A tryptophan, with its broad, flat indole ring, sits in a loop of the methyltransferase from Weizmannia acidilactici. It belongs to the site our 64-residue minibinder aims for, along with a stretch of beta strand and several other aromatic residues. Every structure and binding outcome here is computed, and none has been measured.

The target: MGWTTDLPKTLANIFGYLKPVGTFIFSWEHPFYSRIAYNGKQFIMKESYHDEEPLQKESWHGVPIVMHQRKISTFVNELIRHGFIIENMVEEFFGETDTNSNPNEWYVSQKAALVPPTIIFKASKPQ

The starting binder: GYHVRLYGEDMIPHIGFPPHLTKEEILILFRHDYRIVKRKFGIKVELVEAAKELLEDVLKIMEE

Computed backbone of the complex, before any changes:
């Protein structure tokens, strides 16, 4: 979901599939988490939150993929535009903490204590 | 790749993972997101599909 290159088309398809009052739940990497990095002293914003340009990544099994660094408002506004009712958003992270994590790894307990690694949306189709 | 698909009653759960994550990182996120879906939202979900590399560990998490 968060890595899709065509978010409007994906949401339109999901909305068409859902029955009235049907629910759609998705989770994705939190937009702040991927933009924050360790500089040797602190976790800092290393990339502009305003920048939503797609990133090229190496996929599993050697297939190139495109990852989009979308803002929270981009997800919210697209859900609204397609007629979803946003029921809930979750930015909390209750996972186990690894106190020996290397701060240069993607998942780091010290970083997760400052910024949630994921965001979850719960949205529904109206009656 | 590293995919987990769930099915929920009257819902479409979509738990996606950034493709640059390791297996361990995916399982950390899955455990947390599954707990939210099951416990916070009270939704029953069934495993439809998981990548072979993840299957055993996903099943263990779902039994917790």
């Amino acid at each position: 979901m968060g890595w899709t290159t065509d978010l409007p088309k994906t949401l339109a398809n999901i909305f068409g599939y859902l029955k009235p009052v049907g629910t759609f739940i998705f989770s994705w990497e939190h937009p702040f988490y991927s933009r924050i990095a360790y500089n040797g002293k602190q976790f800092i914003m290393k990339e502009s939150y305003h920048d939503e340009e797609p990133l090229q990544k190496e996929s599993w099994h050697g297939v190139p993929i495109v990852m989009h660094q979308r803002k929270i408002s981009t997800f919210v506004n697209e859900l609204i535009r397609h007629g979803f009712i946003i029921e809930n958003m979750v930015e909390e992270f209750f996972g186990e903490t690894d106190t020996n994590s290397n701060p240069n790894e993607w998942y780091v307990s010290q970083k997760a204590a400052l910024v949630p690694p994921t965001i979850i949306f719960k949205a529904s189709k109206p009656q | 790749g590293y995919h987990v698909r769930l099915y929920g009653e009257d819902m479409i759960p979509h738990i996606g993972f950034p493709p640059h994550l390791t297996k361990e990182e995916i399982l950390i996120l899955f455990r947390h997101d599954y707990r939210i879906v099951k416990r916070k939202f009270g939704i029953k979900v069934e495993l439809v599909e998981a990548a072979k590399e993840l299957l055993e560990d996903v099943l263990k998490i779902m039994e917790e």

The binder pairs its second strand with the target's T23 and I25, rests a loop against the target's W106, and lays its first helix across the neighboring surface. Each mutant is built on the best design so far, the working design.

Would F to E at position 17 beat the starting binder? Probably not; predicted binding falls far short. The binder's F17, in a loop, only grazes the target's W3 and W28, yet the mutant has no reliable pose. The nonpolar ring may support the loop's shape.

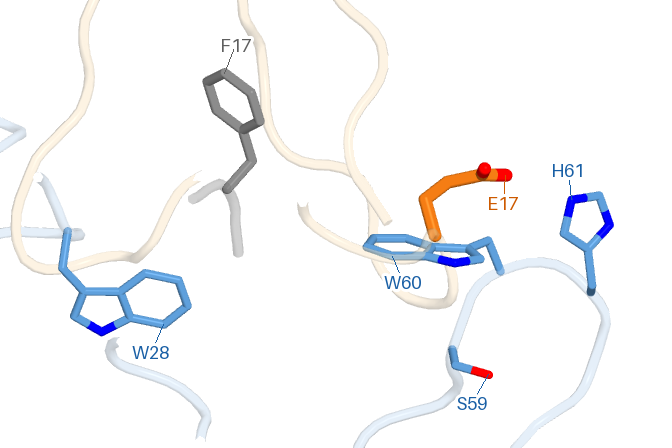
F to E at position 17, overlaid on the earlier pose near target W28, W60 and H61, with the old side chain gray, the new orange and the target blue. Here and below, any dashes link polar atoms that lie close in one sampled model; only those that persist from model to model count as bonds in the text.

What should we expect from P to A at position 18 with L to E at position 21? Much weaker predicted binding. These loop residues lie against the target's E29 and W106 respectively, and without them no convincing pose emerges. Lost rigidity or a charge beside the indole could be responsible.

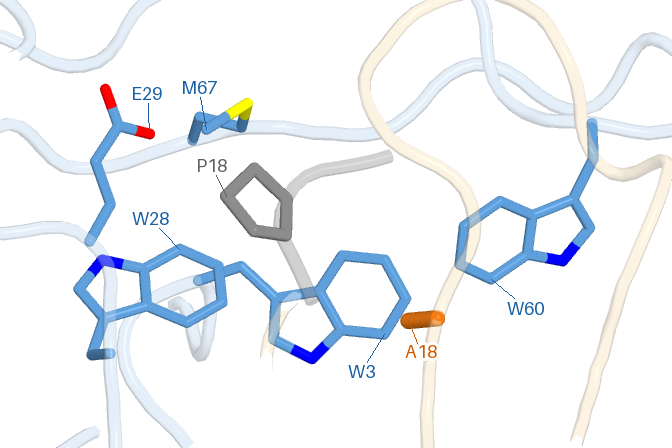
P to A at position 18, overlaid on the earlier pose near target W28, E29 and W60.

How does F to N at position 17 compare? It is predicted to do far worse. The light touch on the target's W3 and W28 again gives way to an uncertain pose. Asparagine is neutral, so losing the ring seems to matter more than adding charge.

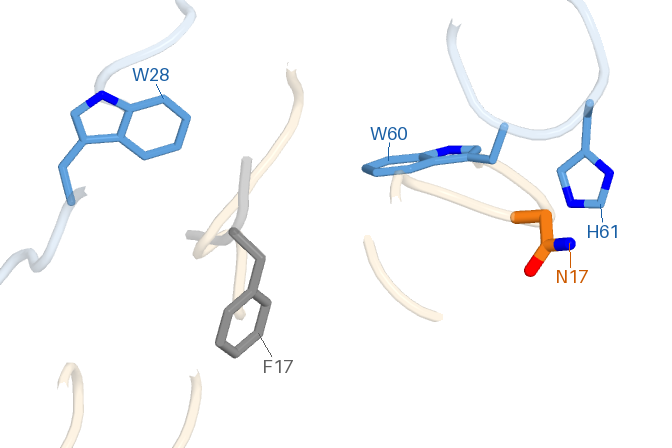
F to N at position 17, overlaid on the earlier pose near target W28, W60 and H61.

Is G to A at position 16 an improvement? Yes, by prediction, and it becomes the working design. Both residues just brush the target's S27 and W28, so contacts don't explain the gain. Alanine may steady the binder's second strand while adding little bulk.

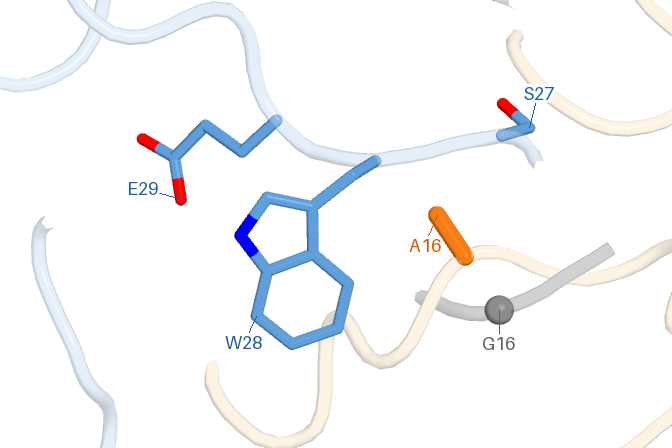
G to A at position 16, beside target S27, W28 and E29.

Does E to I at position 53 retain, exceed or fall short of the working design's binding? It is expected to fall short. Neither residue holds a steady target contact from the second helix, leaving the cause unclear.

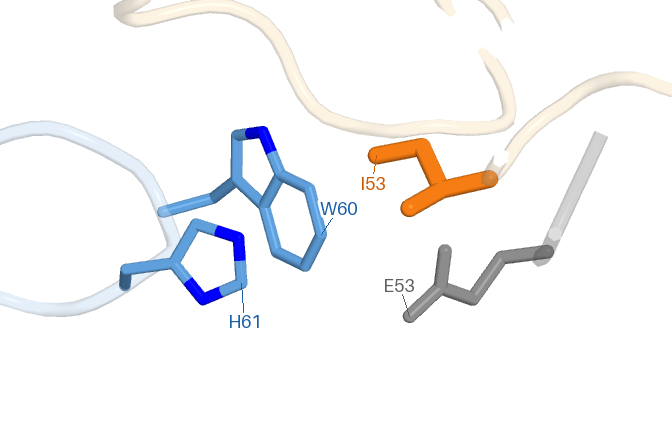
E to I at position 53, near target W60 and H61.

Would Y to R at position 2 bind better? Probably not; it is predicted to bind less well. The binder's Y2, in a loop, lies against the target's W60 and H61 and hydrogen-bonds to H61. Arginine keeps only W60, and the binder's H20 loses W106. An aromatic seems better suited to these two rings.

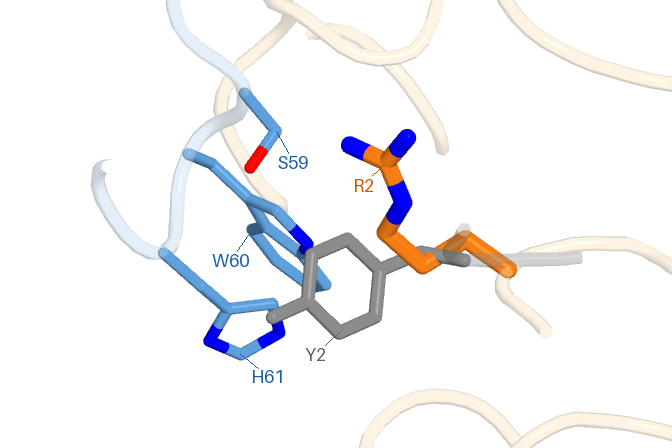
Y to R at position 2, beside target S59, W60 and H61.

What is the outlook for A to Q at position 16? Diminished binding, in the prediction. Glutamine trades alanine's faint contact with the target's S27 and W28 for packing on W3. This strand position may prefer something compact.

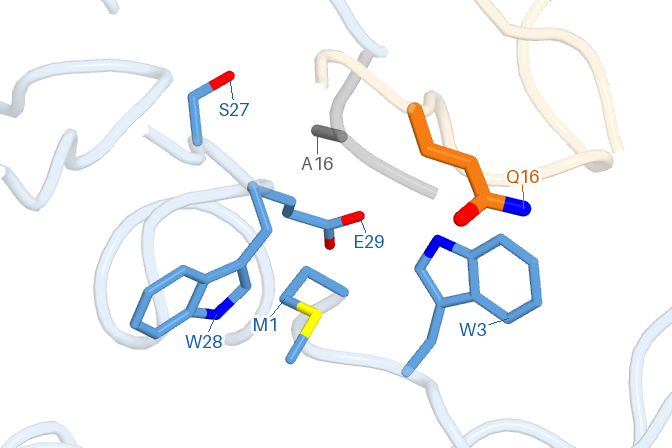
A to Q at position 16, among target W3, S27 and W28.

How does H to Q at position 20 fare? It is predicted to underperform. The binder's H20, in a loop, touches the target's M67 and W106 and hydrogen-bonds to the latter. Glutamine keeps only M67, and the binder's E25 also stops packing on W106. Histidine's flat ring may be the better partner for the indole.

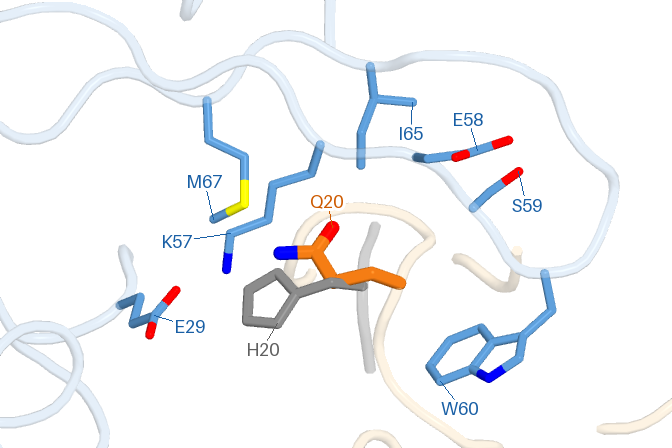
H to Q at position 20, near target K57, I65 and M67.

Do A to N at position 16 and P to S at position 19 improve things? No, they bring a large predicted regression. The binder's A16 skims the target's S27 and W28, while P19 nestles against I65 and M67; the mutant finds no dependable pose. Serine seems a poor match for that greasy pair, but either mutation could be at fault.

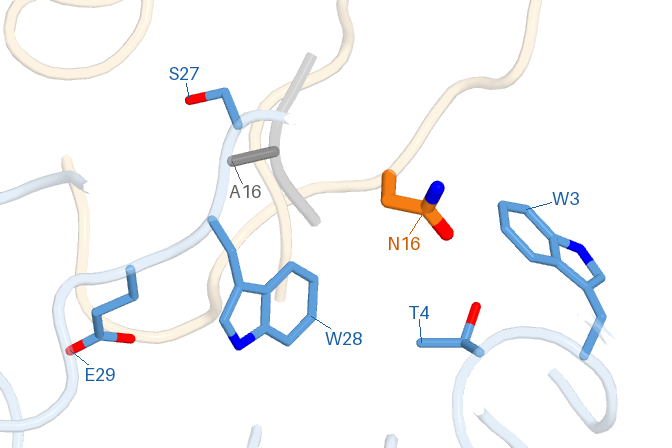
A to N at position 16, overlaid on the earlier pose near target W3, S27 and W28.

Where does D to F at position 10 leave binding? Below the working design's, as modelled. The binder's D10 barely reaches the target's G22 and T23 from its loop, and phenylalanine only brushes T23. The large ring finds little to cover, while the binder's H20 loses its packing on W106.

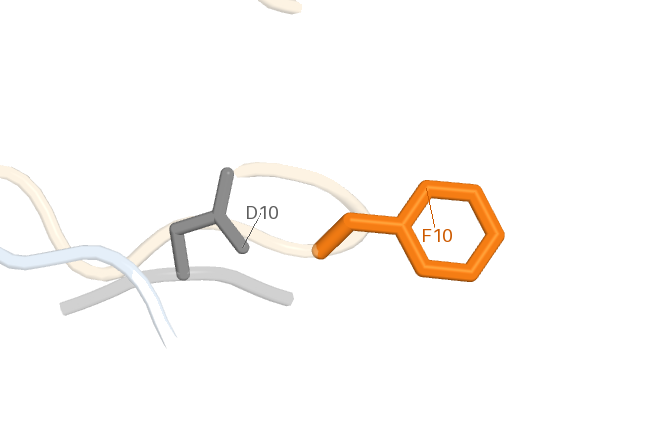
D to F at position 10, with the old binder overlaid on the new pose and no target residue close enough to draw.

If built, would M to P at position 11 come out ahead? Probably not; predicted binding is weaker. Methionine lightly touches the target's T23 and I25, and proline sits more firmly against T23. However, proline has no backbone NH and may distort the pairing strand.

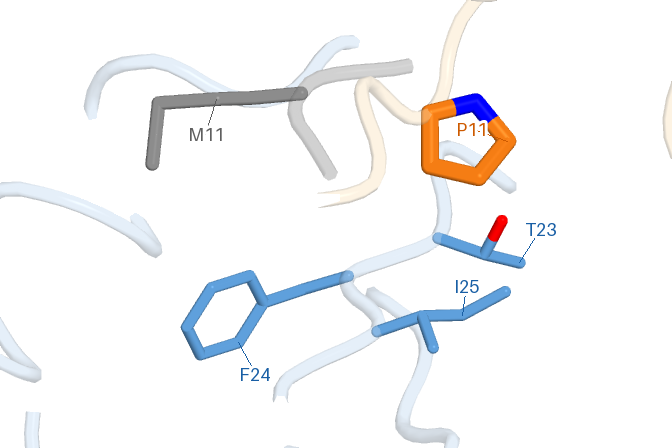
M to P at position 11, with the old binder overlaid on the new pose beside target T23, F24 and I25.

What comes of I to S at position 36 with K to E at position 40? A steep drop in predicted binding, with no trustworthy pose. From the first helix, I36 covers the target's V90 and I120, and K40 leans on V90. Serine gives up nonpolar surface, and glutamate may repel the target's E92; their effects can't be separated.

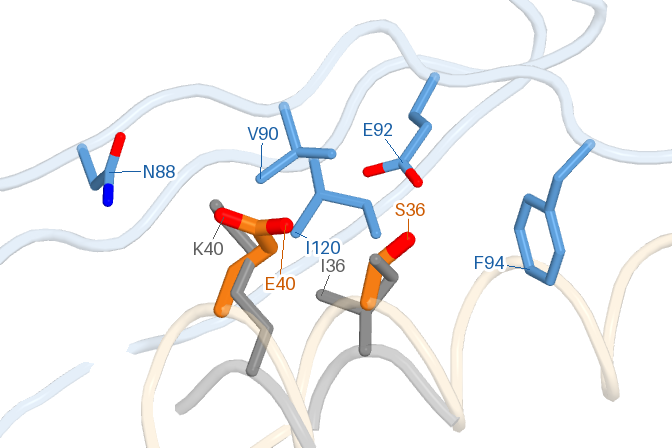
I to S at position 36 and K to E at position 40, near target V90, E92 and I120.

How does D to V at position 10 stack up? It is predicted to trail badly. Valine grazes the target's T23 and I25 instead of G22 and T23, and the binder's Y2 loses W60. With both nonpolar replacements faring worse, aspartate may be helping to shape this loop.

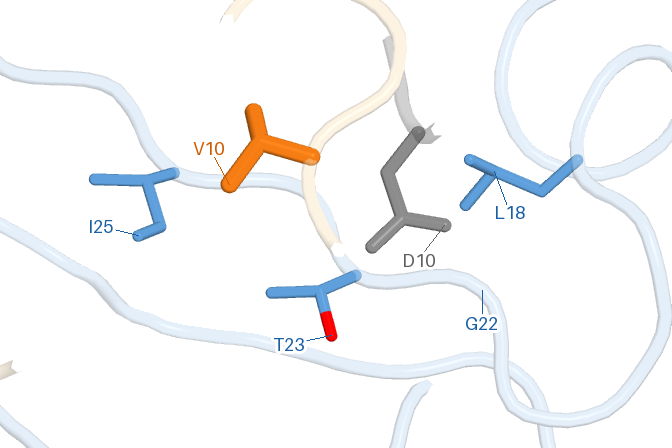
D to V at position 10, near target G22, T23 and I25.

Are P to F at position 13 and H to Q at position 14 an improvement? Yes, a large predicted one, and both join the working design. In the second strand, F13 packs against the target's I25, which proline scarcely touched. Q14 forms backbone hydrogen bonds with I25 and S27, where histidine merely grazed S27.

The binder's A16 also gains a backbone bond to S27, Y7 meets the target's Y17, and P18 reaches W106, though H20 and H32 each lose a hydrogen bond. Removing proline plausibly lets the strands pair further, but neither mutation is tested alone.

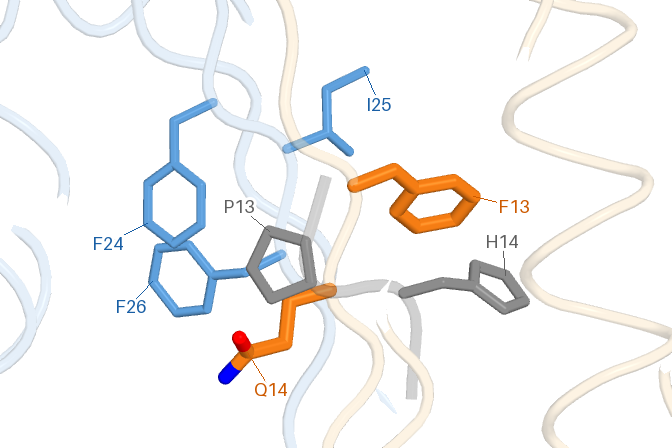
P to F at position 13 and H to Q at position 14, beside target F24, I25 and F26.

Do L to Q at position 29 and V to A at position 37 retain, exceed or fall short of that binding? They are predicted to roughly retain it, and are not kept. In the first helix, glutamine preserves leucine's contacts with the target's W106 and T118, while alanine gives up valine's with I25 and I120. The binder's F41 now reaches I25, perhaps compensating.

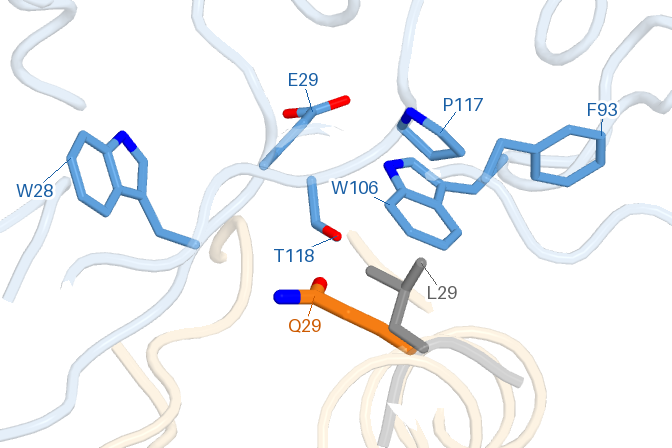
L to Q at position 29, near target W106, P117 and T118.

Would P to S at position 19 with E to Q at position 53 win out? Probably not; predicted binding is far weaker. Serine keeps the target's I65 and picks up W3, but loses M67 and a backbone bond to W60. The binder's E53, which now rests on W60 and H61, loses both as glutamine. Either change could loosen the hold around W60.

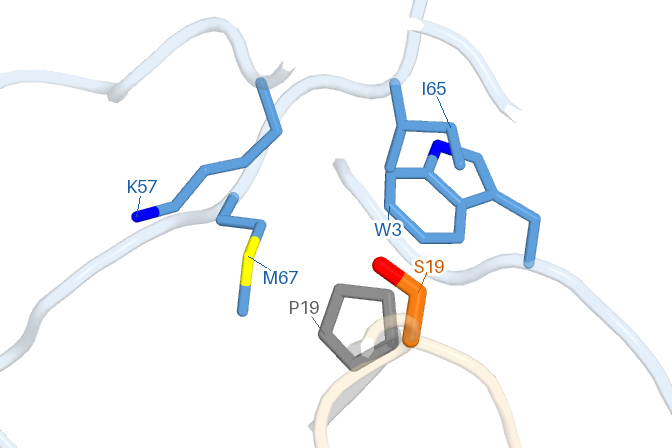
P to S at position 19, among target W3, I65 and M67.

What can we expect from P to G at position 18? Greatly reduced binding, as computed. Proline sits against the target's E29 and W106, whereas glycine makes no lasting contact. New polar bonds elsewhere apparently cannot offset the lost packing and a floppier loop.

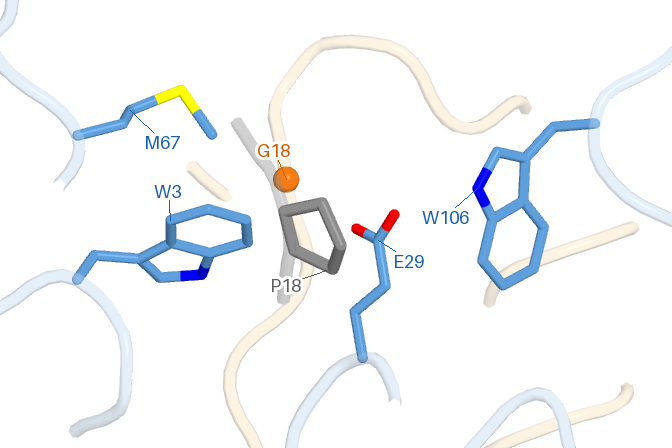
P to G at position 18, near target E29, M67 and W106.

The best design carries G to A at position 16, P to F at position 13 and H to Q at position 14. It has a confidently modelled interface and is predicted to bind far better than the start.

Its sequence: GYHVRLYGEDMIFQIAFPPHLTKEEILILFRHDYRIVKRKFGIKVELVEAAKELLEDVLKIMEE

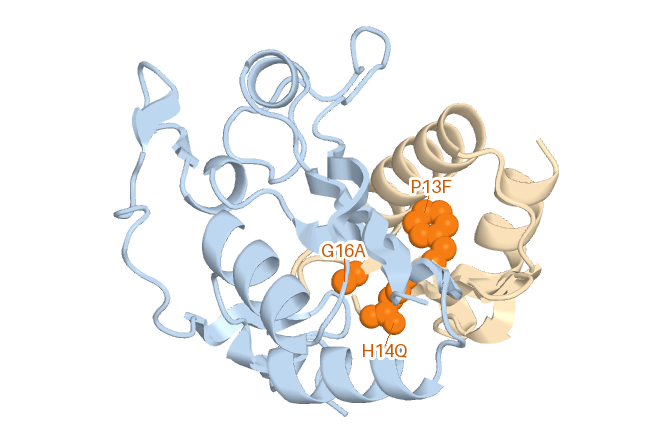
The final complex, with the target pale blue, the binder pale orange and the mutated side chains as orange spheres.

So what does this target want? The predictions favor a binder strand that pairs with the target's T23, I25 and S27, with F13 and Q14 together, a small alanine at 16 and no proline at 11. In the following loop, they favor aromatic F17, rigid prolines at 18 and 19, and H20 and L21 against the target's W106. The binder's Y2 and E53 flank the target's W60, while I36 and K40 cover the patch around its I120 and V90.

Positions 29 and 37 appear tolerant, at least of the pair tried. The predictions argue against polar residues at 17, glycine at 18, nonpolar replacements for D10, and exchanging I36 and K40 together for a small polar residue and an acid. Positions 10 and 17 hardly touch the target with their side chains, yet appear to matter a great deal.